The target was a membrane carboxypeptidase (penicillin-binding protein) from Klebsiella pneumoniae.

Target sequence: MVSHHYGTQTVNRGAVLPGMLVKHRESTWTASANKRGRLYLHRGIERTYTTDLLVEVFLNGRGDALNVRKS

Starting antibody Fv, with heavy chain (HC) and light chain (LC) each numbered sequentially: VH: EVQLVESGGGLVQPGGSLRLSCAASGFSLSDYSIHWVRQAPGKGLEWVASIEPDVGLTSYADSVKGRFTISADTSKNTAYLQMNSLRAEDTAVYYCARVNKYPLSPGIFIEYIVYWGQGTLVTVSS VL: DIQMTQSPSSLSASVGDRVTITCRASQSIGNYLAWYQQKPGKAPKLLIYSASNLQSGVPSRFSGSRSGTDFTLTISSLQPEDFATYYCQQRSSYSDEQTFGQGTKVEIK

A model of the two together, with the target as the first chain:
């Protein structure tokens, strides 16, 4: 969940790791997997993927990609 | 035809462990989320856990977090529920179940449970 | 977490009656609610998904509706095979938990 964020950064789709928060279609999604040319995203029950070459990821307070799987 | 067959239920003492299996046929486990749902005798349904085997995404009810682990072996087309630190309140029939995917909007889909096994009974008693 | 309050817990009705069952979510869940039917000794069966969509193979006498956080399952004319227990389940996009209501037992009057 992103209740606070320190902006976004545009990265290649291939750089997105599971647990990163991705801005997609004006919403926040959590990356599930990145395989076979698709970045899989989820938000509760909702599922999608993107093949966009460039994607936006949310940053933490240090300017690194925010990842919700580390806690 | 889609089938789910649970096994591994039985009588176990509190604090014990048990592993349930869910053998799937008629579909590839890698293509669908699998859920465990339990029902205590004479009580309602309680969702326990889910796994999306292809992507490895898992979720758990708060009542079982830290004690239960859902997993899948796609080469055997079988899902598992490892139950540790069992308590009397874990006594129930355990169903495994498969979702179908439903379109919500272009490029976005949602999942609802459609196929259920017949369940396996777990009894936690001294 | 999202709590689902289902009412009534039981009801008695005759064949041909119109039956309504309600689930209330403790917070907004959009349309992400399913209705299930369960007969004694059997696994549940999906009736309605996304609040109002009829699952394939389910008779048209079943319908679902939503008003805010209140969800209703309606059986327009009760049939003998409809005596069962009914459960709602929330499937919110804002929670990992997938909570069922407590169930409503529909019995023969």
């Amino acid at each position: 969940m992103v209740s606070h964020h320190y902006g976004t950064q545009t990265v290649n789709r291939g750089a997105v790791l599971p647990g990163m928060l991705v801005k997609h279609r004006e919403s926040t999604w959590t990356a599930s997997a990145n395989k076979r040319g698709r970045l899989y995203l989820h938000r509760g029950i909702e599922r999608t993927y993107t093949t966009d070459l460039l994607v936006e990821v949310f940053l933490n307070g240090r300017g690194d990609a925010l990842n919700v799987r580390k806690s | 035809e889609v089938q789910l067959v649970e096994s591994g239920g039985g009588l176990v003492q509190p604090g014990g462990s048990l592993r349930l299996s869910c053998a799937a046929s008629g579909f590839s486990l890698s293509d669908y989320s699998i859920h465990w749902v339990r029902q205590a005798p004479g009580k309602g349904l309680e969702w326990v856990a889910s796994i999306e085997p292809d992507v490895g995404l898992t979720s758990y009810a708060d009542s079982v977090k830290g004690r239960f682990t859902i997993s899948a072996d796609t080469s055997k087309n079988t899902a598992y529920l490892q139950m540790n630190s069992l308590r009397a309140e874990d006594t129930a029939v355990y169903y495994c179940a498969r979702v179908n995917k439903y379109p919500l909007s272009p490029g976005i889909f949602i999942e609802y449970i459609v196929y259920w096994g017949q369940g396996t009974l777990v009894t936690v008693s001294s | 977490d999202i709590q689902m309050t289902q009412s009534p817990s039981s009801l008695s009705a005759s064949v041909g009656d119109r039956v309504t069952i309600t689930c209330r979510a403790s917070q907004s869940i959009g349309n992400y609610l399913a209705w299930y039917q369960q007969k004694p000794g059997k696994a549940p069966k999906l009736l309605i998904y996304s609040a109002s969509n009829l699952q394939s193979g389910v008779p048209s006498r079943f319908s679902g509706s939503r008003s805010g956080t209140d969800f209703t399952l309606t059986i327009s004319s009760l049939q003998p095979e409809d005596f069962a227990t009914y459960y709602c389940q929330q499937r919110s996009s804002y929670s990992d938990e997938q909570t069922f209501g407590q169930g409503t037992k529909v019995e023969i009057k």

All structures and binding changes described here were computed, not measured.

## Candidate 1: HC 108 and LC 32

HC Ile108→Leu and LC Tyr32→Arg together had a strongly negative predicted effect, so the starting design remained the baseline. In CDR-H3, Ile108 had rested against target Trp29 and Glu46. In CDR-L1, Tyr32 had covered target Ile45 and Glu46 and hydrogen-bonded to the latter. The new complex could not be modelled reliably, and neither replacement could be blamed individually.

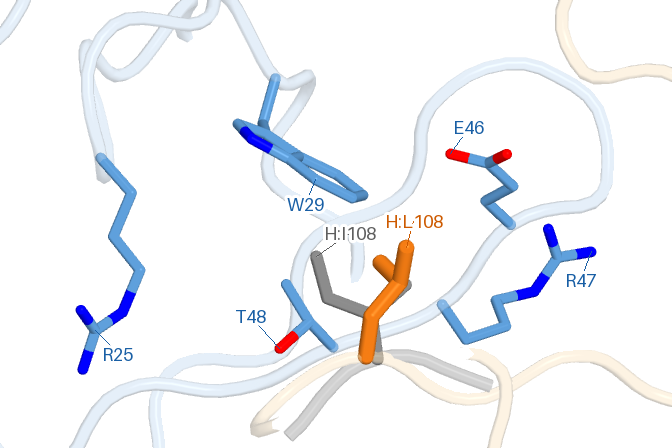
HC Ile108→Leu, with the old side chain gray, the new one orange, and target residues including Trp29 and Glu46 blue. Each close-up shows one of several predicted models, with close polar atoms joined by dashes; the text counts only contacts that most of the models share.

## Candidate 2: HC 109

With HC Phe109→Trp, predicted affinity was much higher, and this became the baseline. The CDR-H3 phenylalanine had lain against target Arg47, their backbones joined by hydrogen bonding. Tryptophan preserved that arrangement and also reached target Tyr40, Thr48 and Tyr49. Its larger ring system probably covered strand surface that phenylalanine had left exposed.

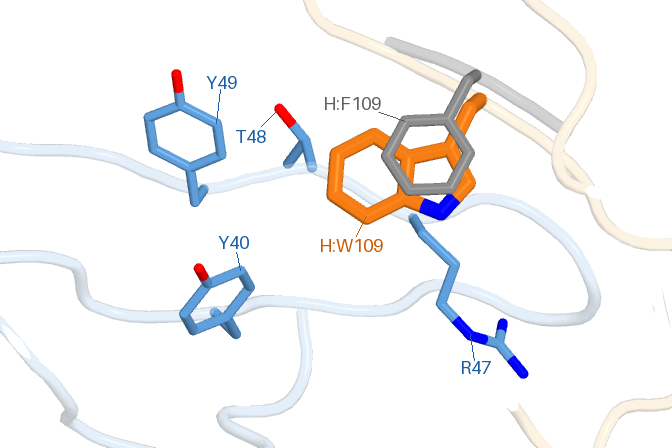
HC Phe109→Trp with target Tyr40, Arg47, Thr48 and Tyr49.

## Candidate 3: HC 110

HC Ile110→Thr left predicted affinity essentially unchanged, and the baseline stood. Both side chains sat against target Ile45 and Glu46. Threonine is smaller and more polar but shares isoleucine's branching at the beta carbon, which may have been enough to preserve the fit.

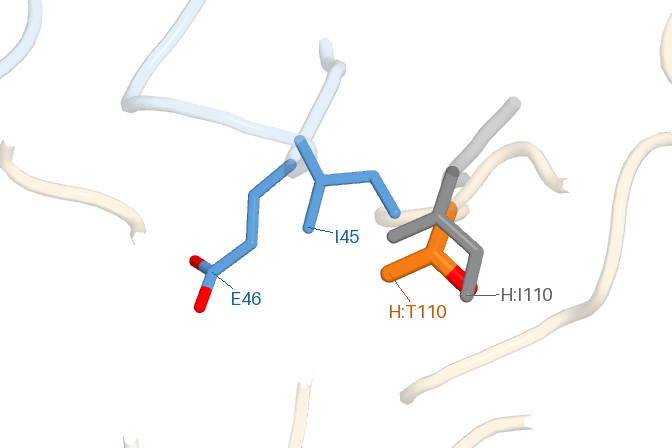
HC Ile110→Thr beside target Ile45 and Glu46.

## Candidate 4: HC 107 and HC 111

The CDR-H3 pair HC Gly107→Asn and HC Glu111→Gln was favored by the calculation, and both entered the baseline. Glycine had offered only backbone hydrogen bonding to target Thr48. Asparagine retained this, nestled against target Tyr49, and used its amide to bond with both residues, including the Tyr49 backbone.

Meanwhile, Glu111 had formed a salt bridge with target Arg47, whereas glutamine only grazed Arg47 and Ile45. The added hydrogen bonding plausibly outweighed the lost charge pair, although the replacements were not tested separately.

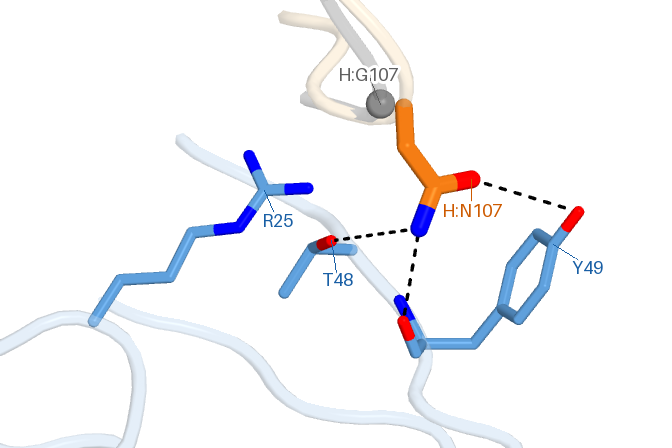
HC Gly107→Asn with target Arg25, Thr48 and Tyr49.

## Candidate 5: HC 109

Predicted affinity was lower with HC Trp109→Tyr, so tryptophan stayed. Tyrosine maintained the backbone pairing and side-chain contact with target Arg47 but no longer reached Thr48 or Tyr49. New backbone hydrogen bonding between LC Ser93 and target Gly44 did not make up the difference. As with phenylalanine, the smaller ring appeared to cover too little of the strand.

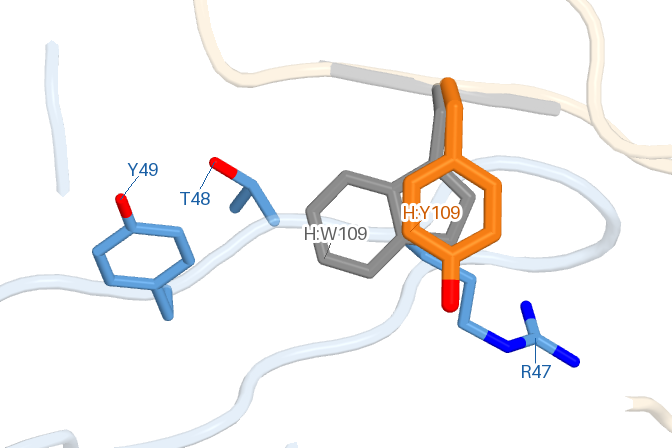
HC Trp109→Tyr alongside target Arg47, Thr48 and Tyr49.

## Candidate 6: HC 110 and HC 111

The calculation disfavored HC Ile110→Leu combined with HC Gln111→Phe, and neither was kept. Leucine met target Ile45 and Glu46 as isoleucine had, while phenylalanine leaned on target Arg47, which glutamine had only skimmed. These contacts did not explain the decline. Altered branching at 110 or added bulk at 111 could have strained the loop.

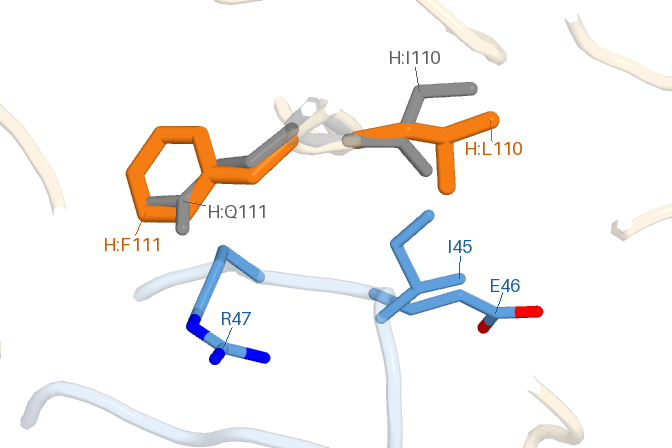
HC Ile110→Leu and HC Gln111→Phe with target Ile45, Glu46 and Arg47.

## Candidate 7: HC 112 and LC 91

For HC Tyr112→Phe with LC Arg91→Lys, the predicted effect was negative, leaving the baseline in place. Tyr112 in CDR-H3 and Arg91 in CDR-L3 had both touched target Ile45. Lysine still did, but phenylalanine had no consistent contact with the target. The missing hydroxyl may have mattered, though a cost from lysine could not be excluded.

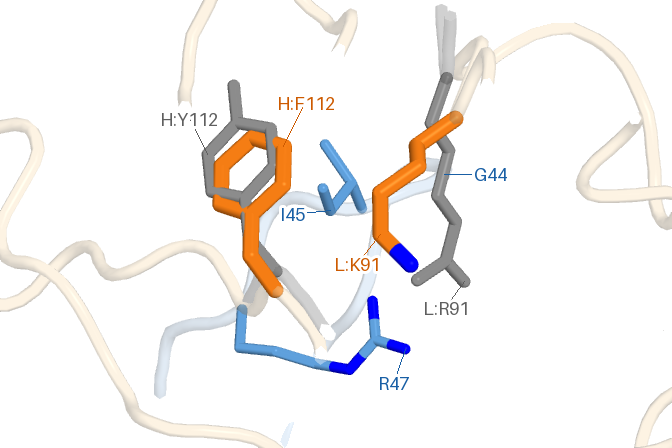
LC Arg91→Lys and HC Tyr112→Phe near target Gly44, Ile45 and Arg47.

## Candidate 8: HC 54 and LC 91

HC Asp54→Asn plus LC Arg91→Leu made no clear difference to predicted affinity and was not adopted. Asp54 in CDR-H2 had formed salt bridges with target Lys35 and Arg36. Neutral asparagine lost these, but kept the backbone hydrogen bonding to Lys35 and bonded to it through the side chain too. Leucine took over arginine's contact with target Ile45. Either both replacements were tolerated, or their effects cancelled.

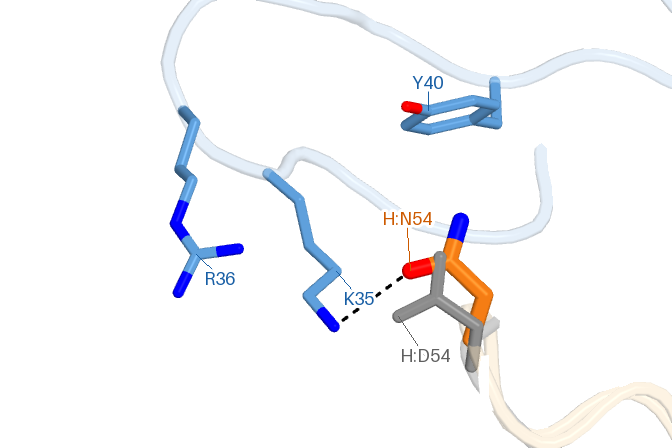
HC Asp54→Asn with target Lys35, Arg36 and Tyr40.

## Candidate 9: LC 91

On its own, LC Arg91→Val gave much lower predicted affinity and was discarded. Valine still touched target Ile45, so the contacts offered no explanation. Since leucine had been tolerated in the previous pair, losing the positive charge seemed an insufficient cause. Valine's short, beta-branched shape may have filled the space poorly.

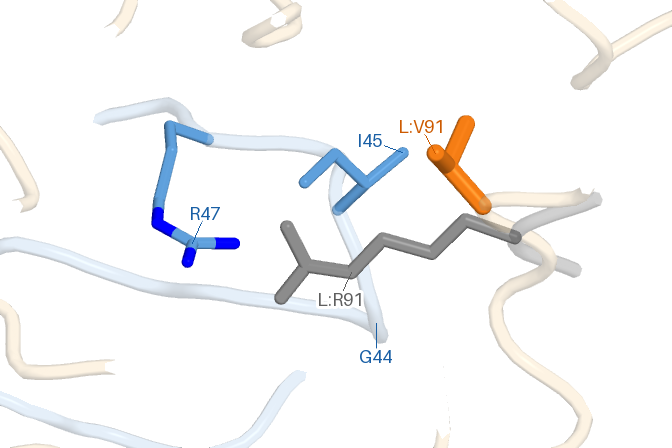
LC Arg91→Val near target Gly44, Ile45 and Arg47.

## Candidate 10: HC 104

HC Leu104→Gly was disfavored by the calculation, and the baseline kept leucine. That CDR-H3 side chain had lain against target Glu46, while glycine made no lasting contact. HC Ile108 now touched Glu46, but HC Asn107 lost packing and hydrogen bonding with target Tyr49. Glycine allows more backbone freedom, so the replacement may have loosened the loop as well as removing surface.

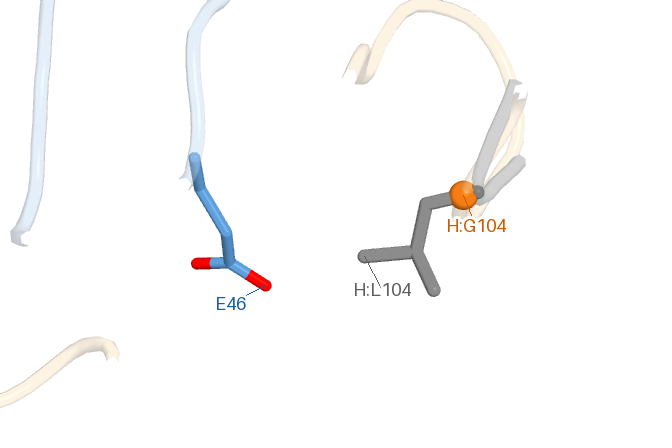
HC Leu104→Gly beside target Glu46.

## Candidate 11: LC 95

The predicted effect of LC Ser95→Tyr was negative, and serine was retained. At this peripheral CDR-L3 position, both residues made only glancing contact with target Gly44. Elsewhere, HC Asp54 lost its salt bridge with target Arg36. The ring added no useful contact and may have shifted the binding orientation, though that link was uncertain.

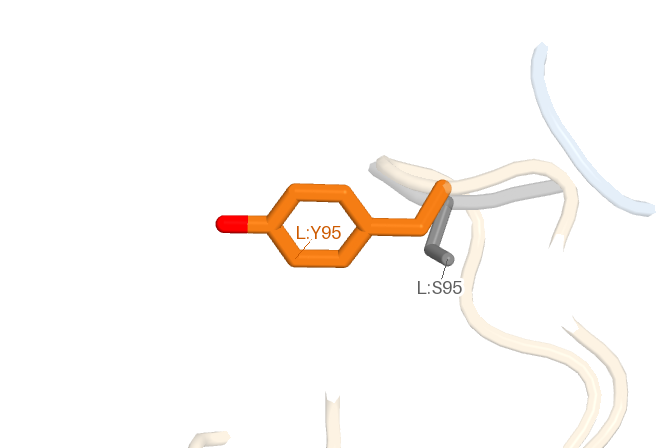
LC Ser95→Tyr, with no target residue near enough to be drawn.

## Candidate 12: HC 111

Predicted affinity stayed about level with HC Gln111→Met, so glutamine remained in the baseline. Methionine settled against target Arg47, where glutamine had only brushed Arg47 and Ile45. The closer contact brought no evident benefit, suggesting that nonpolar packing here contributed little.

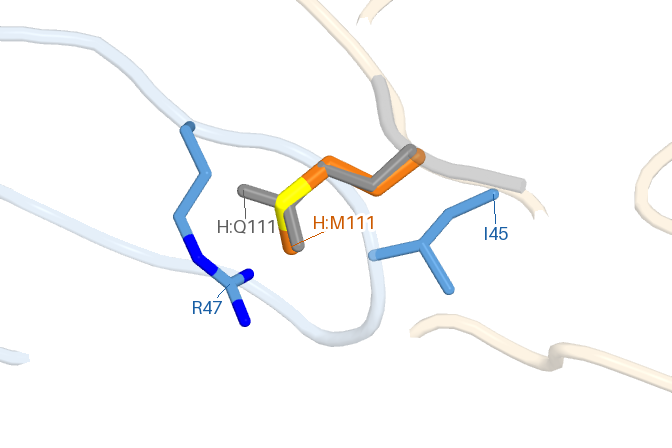
HC Gln111→Met with target Ile45 and Arg47.

## Candidate 13: HC 57

The calculation strongly disfavored HC Leu57→Tyr, which was dropped. The CDR-H2 leucine had rested on target His42. Tyrosine kept that contact, hydrogen-bonded to His42 and reached target Arg69, while LC Ser93 gained backbone pairing with target Gly44. These additions did not account for the outcome. Crowding or a poorly satisfied buried hydroxyl were possible causes, a reminder that extra contacts can carry hidden costs.

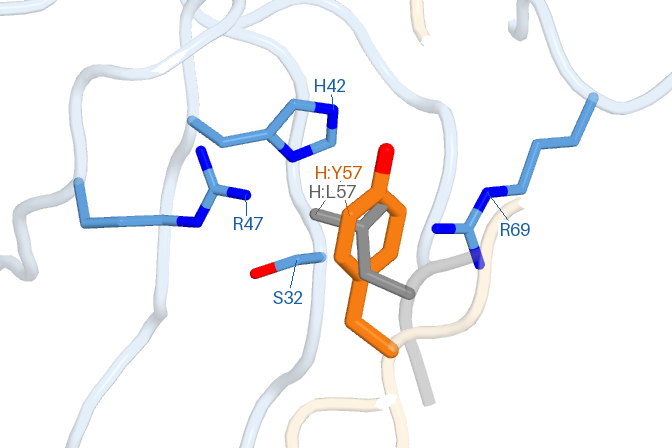
HC Leu57→Tyr among target Ser32, His42, Arg47 and Arg69.

## Candidate 14: HC 52 and HC 108

HC Glu52→Asn together with HC Ile108→Val gave far lower predicted affinity, and the baseline was unchanged. Glu52 in CDR-H2 had formed a salt bridge with target Arg47, and Ile108 had contacted target Trp29. No dependable binding mode emerged for this candidate. Removing the acidic partner of Arg47 was a plausible cause, but its effect could not be separated from valine's.

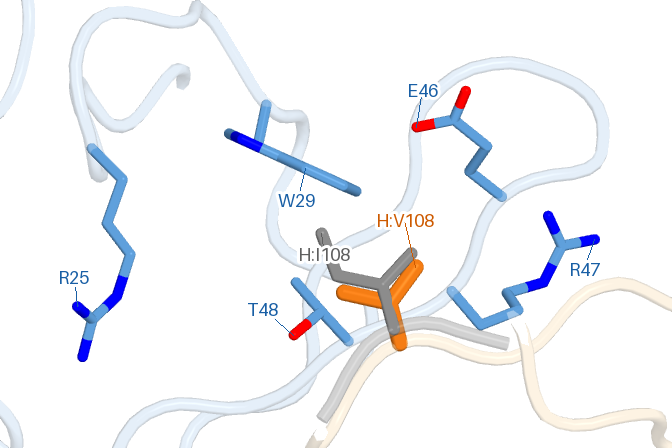
HC Ile108→Val with target Arg25, Trp29, Glu46, Arg47 and Thr48.

## Candidate 15: HC 108

HC Ile108→Thr had a positive predicted effect and became the baseline. Isoleucine had leaned on target Trp29, whereas threonine lay against target Thr48 and hydrogen-bonded to it. Neighboring HC Asn107 gave up its side-chain bonds to Thr48 and the Tyr49 backbone, and paired with Tyr49 backbone to backbone instead. Threonine is close to valine in shape, but its hydroxyl probably suited this polar stretch of strand.

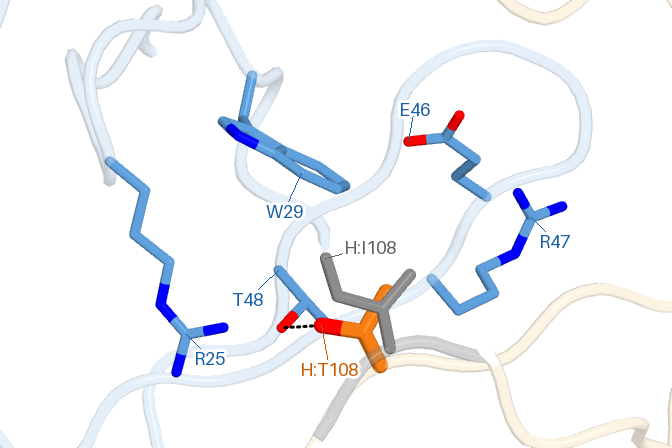
HC Ile108→Thr with target Arg25, Trp29, Glu46, Arg47 and Thr48.

## The final design

Candidate 15 was the best overall, with much higher predicted affinity than the starting design and a confidently modelled interface. It carried HC Gly107→Asn, Ile108→Thr, Phe109→Trp and Glu111→Gln, all in CDR-H3.

Final sequence: VH: EVQLVESGGGLVQPGGSLRLSCAASGFSLSDYSIHWVRQAPGKGLEWVASIEPDVGLTSYADSVKGRFTISADTSKNTAYLQMNSLRAEDTAVYYCARVNKYPLSPNTWIQYIVYWGQGTLVTVSS VL: DIQMTQSPSSLSASVGDRVTITCRASQSIGNYLAWYQQKPGKAPKLLIYSASNLQSGVPSRFSGSRSGTDFTLTISSLQPEDFATYYCQQRSSYSDEQTFGQGTKVEIK

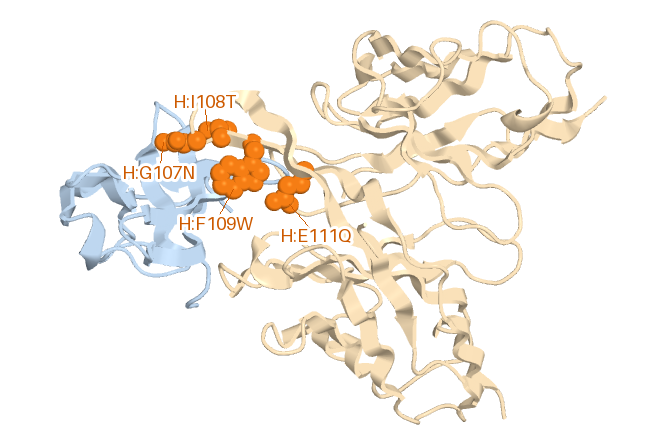
The final complex, with the target pale blue, the binder pale orange, and side chains differing from the start as orange spheres.

## What the target wanted

The predictions favored a CDR-H3 fitted closely along the target strand from Glu46 to Tyr49. The clearest preference was for tryptophan at HC 109, spanning target Arg47 to Tyr49. Small hydrogen-bonding side chains suited target Thr48 and Tyr49: threonine at HC 108 and, tested only in a pair, asparagine at HC 107.

Around target Ile45 and Glu46, the calculations supported keeping leucine at HC 104, isoleucine or threonine at HC 110, and arginine at LC 91. Tyrosines at HC 112 and LC 32 also seemed worth keeping, on evidence from paired replacements. HC 111 accepted glutamine or methionine.

In CDR-H2, the favored design had glutamate at HC 52 facing target Arg47, valine at HC 55 against target Ser32, Ala33 and Tyr40, and leucine at HC 57 against target His42. Aspartate at HC 54 met target Lys35 and Arg36, although its charge was not clearly required.

The predictions argued against smaller rings at HC 109, glycine at HC 104, valine at LC 91, and tyrosine at HC 57 or LC 95. Added bulk was favored where it extended coverage of the central strand, but was no general route to higher predicted affinity.